Shaping a nanobody against a LytTR family regulator

The target was a LytTR family transcriptional regulator from Taibaiella lutea, or possibly one domain of it: MSNDTTNKSFSRHLENNRELFIKTGVRYEKLDLTNLLFVQTEGKYIALHFKDGKRLLRVSLVNFLKESSHLNLIRIHKGFAINTDYINSYTSQEVTVLDNEIPIGRSYKGNWVNYLNKTNKKNLGR

The starting nanobody was: DVQLVESGGGVVQPGGSLRLSCVASGYTSNIFSMGWYRQAPGKEREKVAHIWGSSYTGYADSAKGRFTISRDESKNTVYLQMNSLRPEDTAAYYCRAQDTGRTGSYWGQGTLVTVSS

Here is the predicted structure of the unmutated complex.
Amino acid sequence: MSNDTTNKSFSRHLENNRELFIKTGVRYEKLDLTNLLFVQTEGKYIALHFKDGKRLLRVSLVNFLKESSHLNLIRIHKGFAINTDYINSYTSQEVTVLDNEIPIGRSYKGNWVNYLNKTNKKNLGR
Amino acid sequence: DVQLVESGGGVVQPGGSLRLSCVASGYTSNIFSMGWYRQAPGKEREKVAHIWGSSYTGYADSAKGRFTISRDESKNTVYLQMNSLRPEDTAAYYCRAQDTGRTGSYWGQGTLVTVSS
């Protein structure tokens, strides 16, 4: 699902930020990040989890989040960042991103609480 | 589809040990998490231990210090090493795998653990 509801006058600033070129052998392939559900660390790689599969990138989670700041990604665990556009439910210990249960890390609870506070103050319906 | 087959259950005395295994087969490339749940007669199924990728584990309070989850990625296998077993650990133990973006979960048929004096 490609959805850019907050960026109607956006094209000067944001037109490239849903896409990432990833090298496969000698060619670069375009990757549409709008279907990205969550990101998981795996050693020196991150795993990008999409609705239809997984992709590995040799980049840190911190650097990936910087390069994809246009997406609604929040880091909720030392090993996970989630796309808030796909949150279905949560508990005090986990967030369900579609049907994927992702742990909330103790050190990252503040990020999660800040998201909830902003969402509650805006009264955004979903 | 993903199929999960548990093994390693049995009858053991209190203080004993068991090692459960769960082998995943089929289309496993999108599994991002595997874990163990248990259900005692007349009780709700409860989480015991989970592993995300190769490095992050989580345990229920009742399992901490006694149980260890681990994964052999070369065999698509997750293990639960259960030490210092107690009668209250008696339950059917189920393997669970989480898959990206679908209905989310696959379950094994379970393996029975009985701890009796």

The site lay mostly on the target's β-strands, with some neighbouring loops. At the start, binder Phe32 in CDR1 sat against target Phe38, His49, Asn100 and Ile102. From CDR2, Trp52 met target Phe80 and Pro103, while Tyr56 lay along target His77 to Gly79 and hydrogen-bonded to Thr41. From CDR3, Arg96 and Gln98 reached target Glu101, and Thr100 touched target Phe38 and His49. Lys47 in the framework formed a salt bridge with target Glu94.

Residues are numbered sequentially along each chain, without an antibody numbering scheme. All structures and outcomes here were predicted by computer, not measured, and real binding may differ. Each design was made from the running best and compared with it.

Design 1. R96L put leucine in place of the CDR3 arginine that formed a salt bridge with target Glu101. The design ranked lower, and the starting nanobody remained the running best. The variant could not be placed reliably on the target, so its contacts were unknown, but losing the charge pair was a plausible cost.

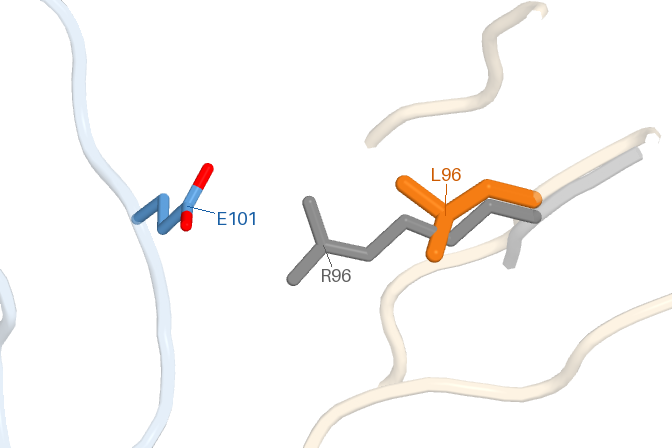
R96L beside target Glu101, with the old side chain in gray, the new one in orange and the target in blue. Each close-up shows one of several predicted models, with close polar atoms joined by dashes; the text counts only contacts that most of the models share.

Design 2. W52Y exchanged the CDR2 tryptophan resting on target Phe80 and Pro103 for tyrosine. This was expected to help, and it became the running best. Tyr52 kept both partners, while binder Phe32 gained contact with target Phe80 and a backbone hydrogen bond to Gln40. The smaller ring may have let the neighbouring CDR1 settle closer to the target.

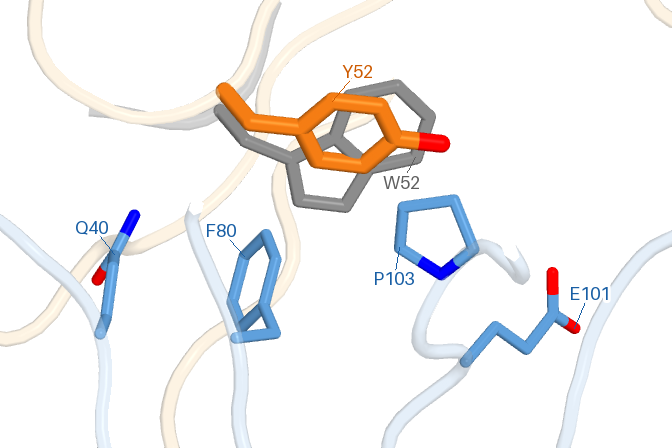
W52Y with target Gln40, Phe80, Glu101 and Pro103.

Design 3. Y56F removed the hydroxyl from the CDR2 tyrosine that lay against target His77, Lys78 and Gly79. The ranking hardly moved, and the substitution was not kept. Phe56 touched the same residues, which suggested that the hydroxyl added little in this background.

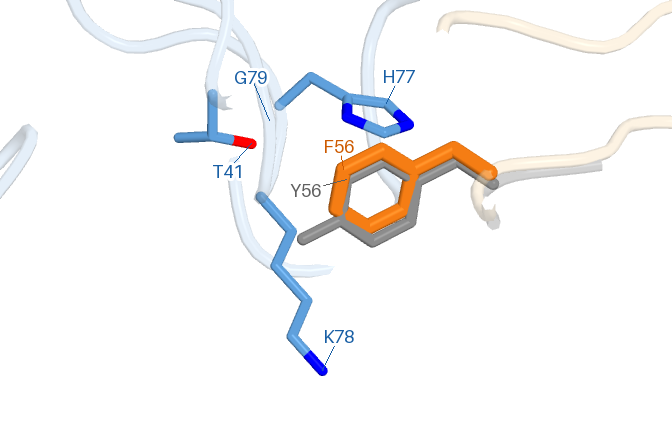
Y56F near target Thr41, His77, Lys78 and Gly79.

Design 4. Y52L + D99S replaced the ring on target Phe80 and Pro103, along with a CDR3 aspartate that only grazed target Asn100. The pair came out about level with the running best, which stayed in place. Leu52 kept the packing and added a backbone hydrogen bond to target Gln40, while Ser99 remained peripheral. Binder Phe32 gained target His49 but lost its own bond to Gln40, binder Tyr56 traded target Lys78 for Phe80 and Pro103, and the salt bridge from binder Lys47 disappeared. These gains and losses may have cancelled out.

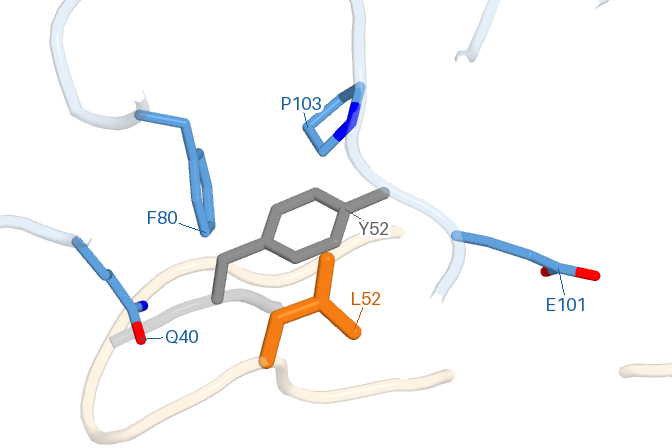
Y52L with target Gln40, Phe80, Glu101 and Pro103.

Design 5. Y56L + D99A put leucine where tyrosine had met target His77, Lys78 and Gly79, and alanine where aspartate had brushed target Asn100. The design ranked higher, and both substitutions were carried forward. Leu56 leaned on target Lys78, Ala99 scarcely reached Asn100, and binder Glu73 came near the like-charged target Glu42. These contacts did not explain the gain. Removing a negative charge near target Asp99 and Glu101 might have helped, but neither substitution was tested alone.

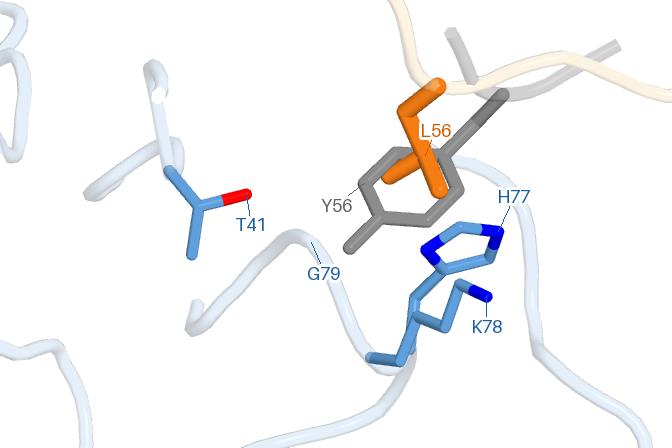
Y56L alongside target Thr41, His77, Lys78 and Gly79.

Design 6. Y52W + A99R restored tryptophan over target Phe80 and Pro103 and placed arginine at the fringe of target Asn100. Together they were expected to hurt, so both were dropped. Trp52 had the same partners as tyrosine, and Arg99 found no salt bridge. Given design 2, the return to tryptophan probably accounted for at least part of the decline.

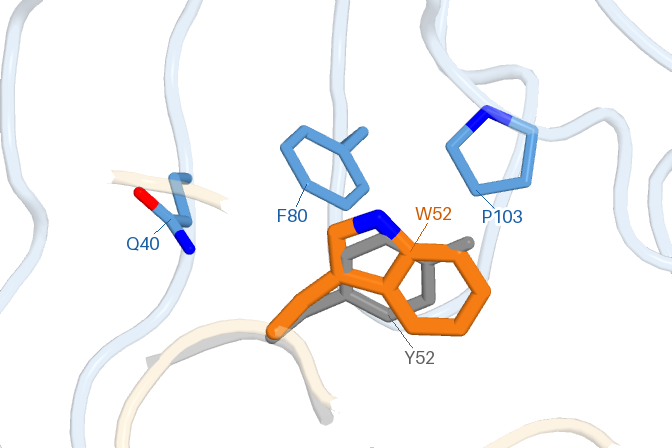
Y52W with target Gln40, Phe80 and Pro103.

Design 7. T100A trimmed the CDR3 threonine that sat against target Phe38 and His49 and hydrogen-bonded to the histidine. It ranked higher and took over as the running best. Ala100 still touched both residues without that bond, and the backbone of binder Gly101 gained a hydrogen bond to target Asn100. A smaller, unbranched side chain may have allowed the loop to lie closer, making the exchange of hydrogen bonds worthwhile.

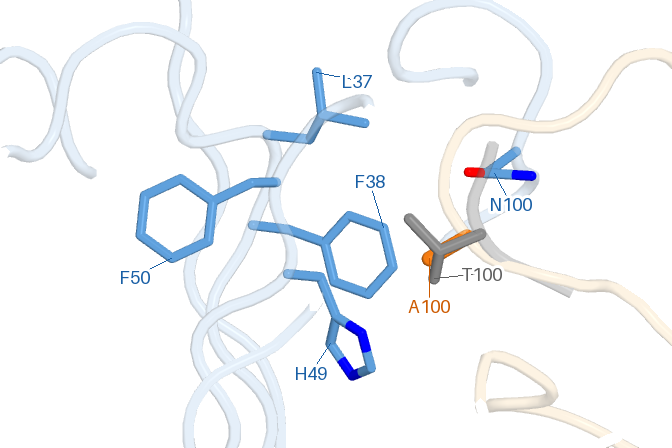
T100A among target Leu37, Phe38, His49, Phe50 and Asn100.

Design 8. Y52W + S54R enlarged the ring on target Phe80 and Pro103 and replaced a CDR2 serine that made both backbone and side-chain hydrogen bonds to target Glu42. The design ranked far lower and was discarded. No dependable arrangement of the complex emerged. Arginine can pair with glutamate, but it may have been too long to reproduce serine's close bonds, and tryptophan had already fared worse than tyrosine at binder position 52.

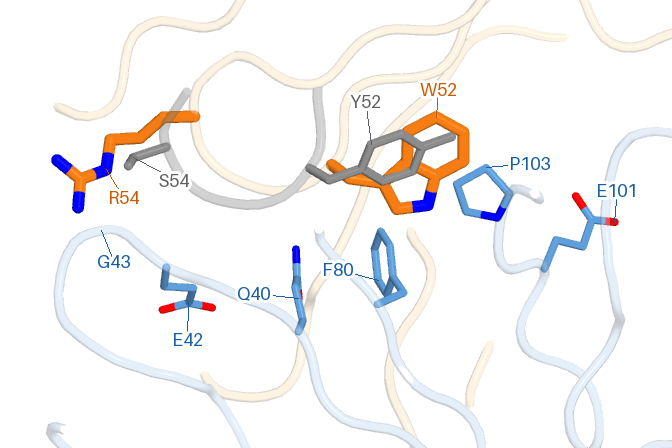
Y52W + S54R with target Gln40, Glu42, Phe80 and Pro103.

Design 9. R96L, now on the updated running best, again removed the arginine paired with target Glu101. The substitution was expected to hurt here too, and arginine stayed. Leu96 made no consistent contact with the target, and binder Gln98 stopped packing against Glu101. Together with design 1, this suggested that the salt bridge was useful and perhaps also steadied the nearby glutamine.

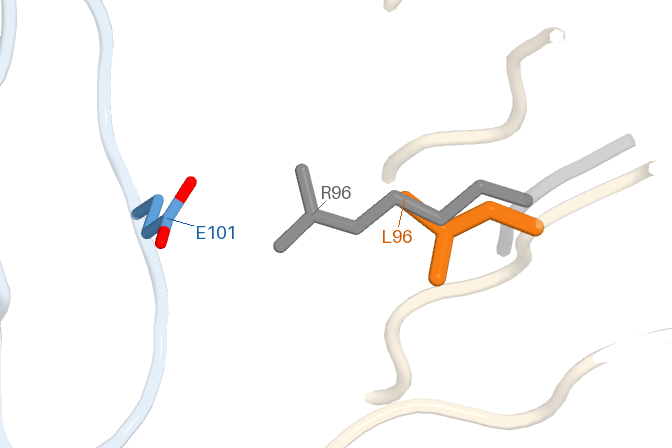
R96L and target Glu101.

Design 10. F32A + L56V shrank two binder side chains. Phe32 had nestled among target Phe38, Phe80, Asn100 and Ile102, with a backbone hydrogen bond to Gln40, while Leu56 by now touched target His77 and Lys78. The ranking fell steeply, and neither substitution was kept. The nanobody's position became uncertain. Stripping a ring from that largely hydrophobic patch was a likely cause, although valine's share could not be separated.

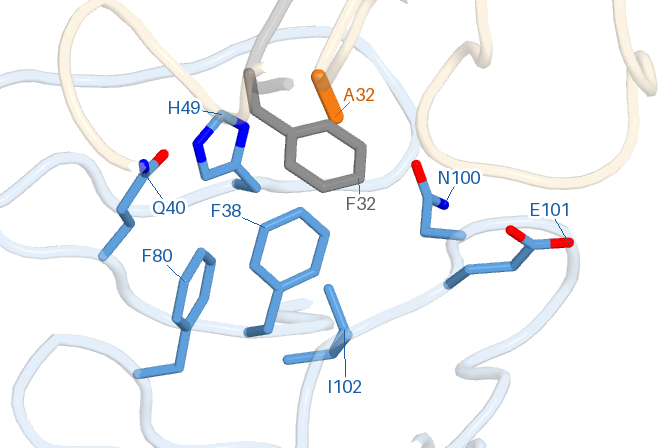
F32A among target Phe38, Gln40, Phe80, Asn100 and Ile102.

Design 11. F32N + R102Y put a small polar side chain into the same patch and changed a CDR3 arginine that only skimmed target Asp99 and Asn100. This design ranked far below the running best and was set aside. It gave no trustworthy picture of the interface. Asparagine would be a poor match for the target's phenylalanines and isoleucine, though losing a positive charge near target Asp99 could also have mattered.

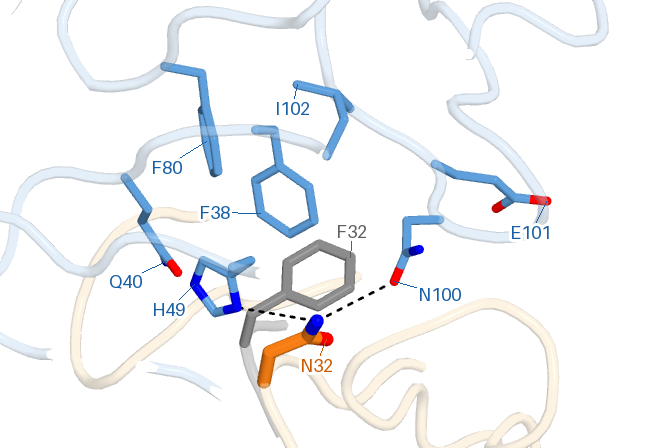
F32N with target Phe38, His49, Phe80, Asn100 and Ile102.

Design 12. A100P introduced proline where alanine rested on target Phe38 and His49. It was expected to make little difference, so alanine stayed. Pro100 kept those partners and also reached target Asn100, but binder Ala99 and Gly101 lost their backbone hydrogen bonds to that asparagine. Proline's constrained backbone may have cost about as much as its extra packing supplied.

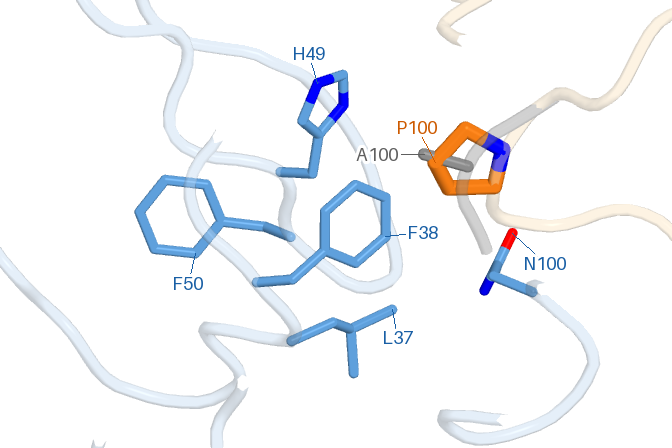
A100P beside target Leu37, Phe38, His49, Phe50 and Asn100.

Design 13. Q98I + T103I made two CDR3 positions hydrophobic. Gln98 had lain against target Glu101 and hydrogen-bonded to its backbone, whereas Thr103 had only slight contact with target Asp99. The pair was expected to hurt badly and went no further. The prediction did not settle on a bound arrangement. Isoleucine's side chain cannot make glutamine's hydrogen bond, which offered one explanation, though either substitution could have contributed.

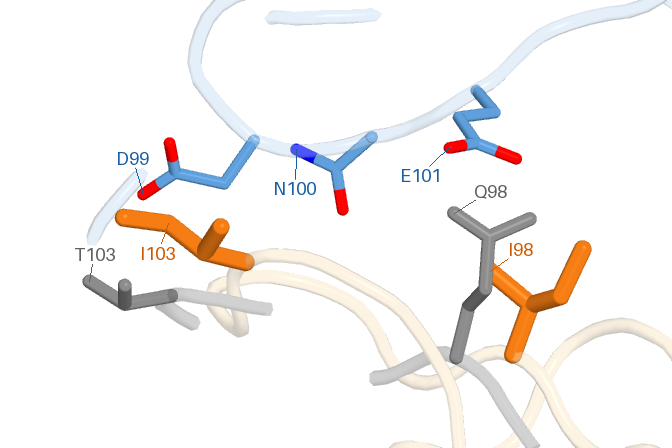
Q98I + T103I along target Asp99, Asn100 and Glu101.

Design 14. G53R added a long, charged side chain to a CDR2 glycine that lightly touched target Gln40 and Glu42. It ranked much lower, and glycine was retained. With no reliable placement, there were no new contacts to read. There may have been no room for arginine, or the loop may have needed a backbone shape that glycine adopts more easily.

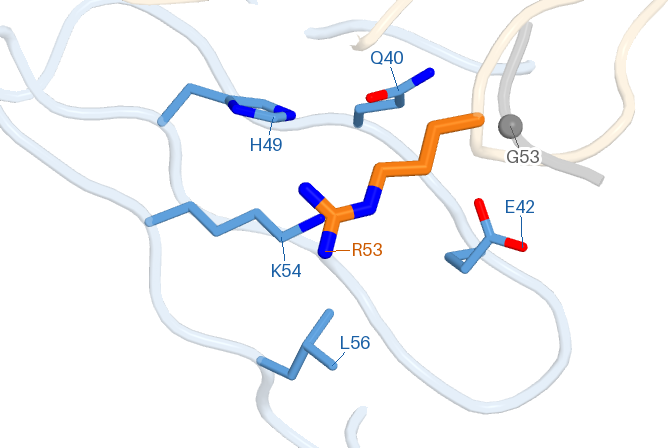
G53R, overlaid on the earlier design's pose, with target Gln40, Glu42, His49, Lys54 and Leu56.

Design 15. F32L swapped the CDR1 ring among target Phe38, Phe80, Asn100 and Ile102 for an aliphatic side chain. The design ranked far lower, leaving the running best unchanged. Its position on the target was again unresolved. This substitution isolated binder position 32 and suggested that hydrophobicity alone was insufficient there: the patch probably favored the size and flat face of an aromatic ring.

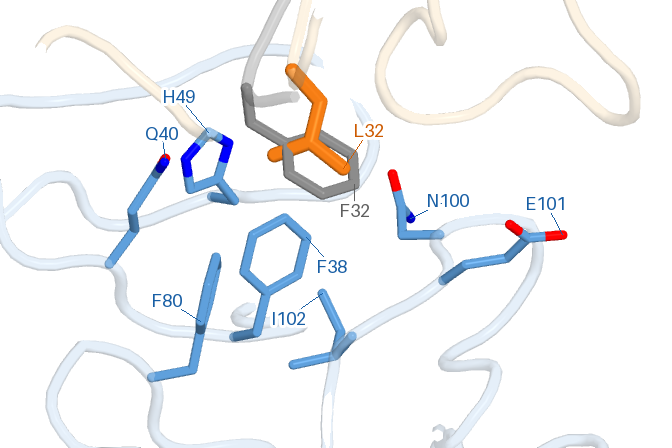
F32L among target Phe38, Gln40, Phe80, Asn100 and Ile102.

Design 16. Y52N + Q98V replaced the tyrosine on target Phe80 and Pro103 and the glutamine bonded to the backbone of target Glu101. A large drop in rank followed, and the pair was discarded. No convincing complex was predicted. Each substitution plausibly mismatched its surroundings, with a polar group facing a nonpolar surface and a nonpolar group replacing a hydrogen-bond partner.

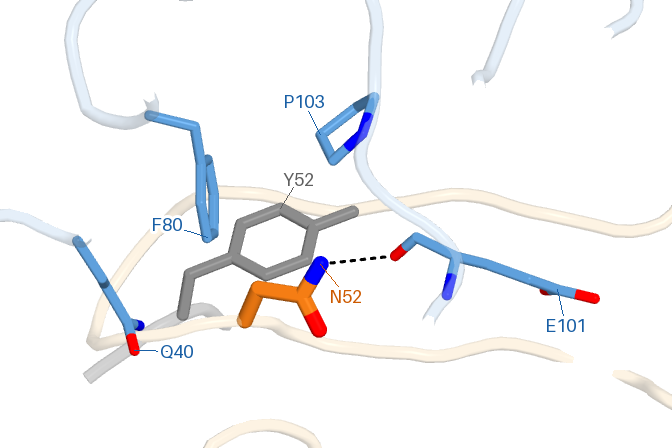
Y52N with target Gln40, Phe80, Glu101 and Pro103.

Design 17. Y52K + T103N put lysine in place of the ring on target Phe80 and Pro103, and asparagine in place of the threonine at the edge of target Asp99. These were expected to hurt greatly and were not carried forward. The interface was too uncertain to describe. A charge against that nonpolar surface seemed the likelier problem, although asparagine's effect was not isolated.

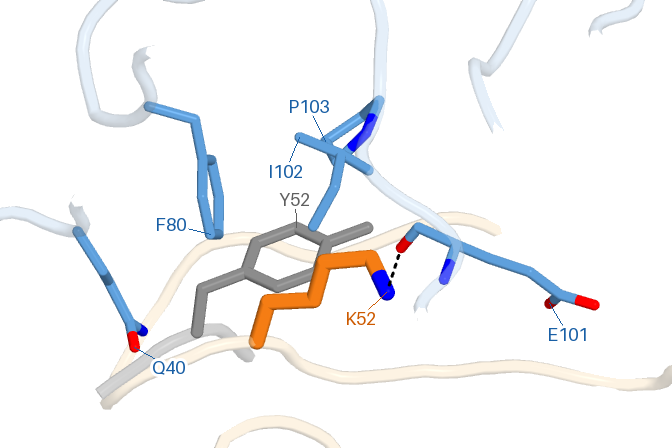
Y52K near target Gln40, Phe80, Glu101, Ile102 and Pro103.

Design 18. S29P + Q98L changed a CDR1 serine with a backbone hydrogen bond to target Lys54, plus the glutamine that engaged target Glu101. The design ranked far lower, and the running best stood. Pro29 and Leu98 made only glancing contact with those partners, and binder Ala99 lost its backbone hydrogen bond to target Asn100. Losing polar anchors in both loops probably explained the fall.

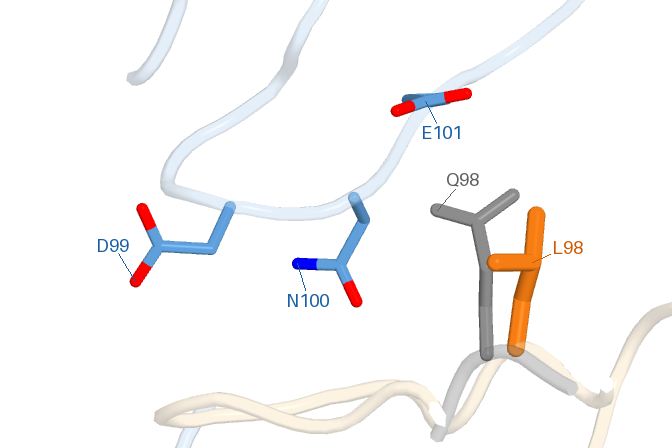
Q98L beside target Asp99, Asn100 and Glu101.

The overall best was design 7, which carried W52Y + Y56L + D99A + T100A. It ranked far higher than the start, although its predicted interface was only moderately certain.

Its sequence was: DVQLVESGGGVVQPGGSLRLSCVASGYTSNIFSMGWYRQAPGKEREKVAHIYGSSLTGYADSAKGRFTISRDESKNTVYLQMNSLRPEDTAAYYCRAQAAGRTGSYWGQGTLVTVSS

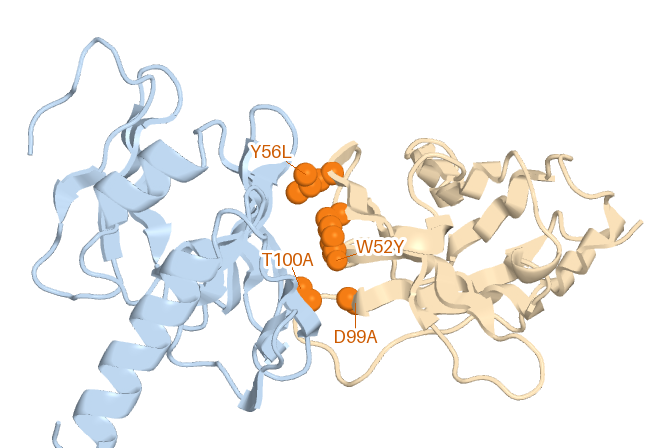
The whole final complex, with the target in pale blue, the binder in pale orange and the side chains that differ from the start as orange spheres.

Against this target, the predictions favored a hydrophobic centre bordered by specific polar contacts. At the centre, binder Phe32 covered target Phe38, Phe80 and Ile102, and even leucine was a poor replacement. Binder position 52 suited a medium-sized side chain able to pack on target Phe80 and Pro103. Tyrosine outranked tryptophan, leucine was tolerated in a paired substitution, and designs containing asparagine or lysine there fared badly.

Around that centre, the predictions favored binder Arg96 for its salt bridge to target Glu101. They also supported keeping binder Gln98, Ser54 and Ser29, which hydrogen-bonded to target Glu101, Glu42 and Lys54 respectively, though these three were only ever changed alongside another residue. Binder position 100 favored a compact nonpolar residue, alanine or proline, with alanine preserving the CDR3 backbone bonds to target Asn100. Binder Leu56 and Ala99 were favored as a pair. The changes to avoid, by these predictions, were removing the ring at binder position 32, putting bulky arginine in place of Gly53, and giving hydrophobic side chains to the CDR3 positions that faced target Glu101.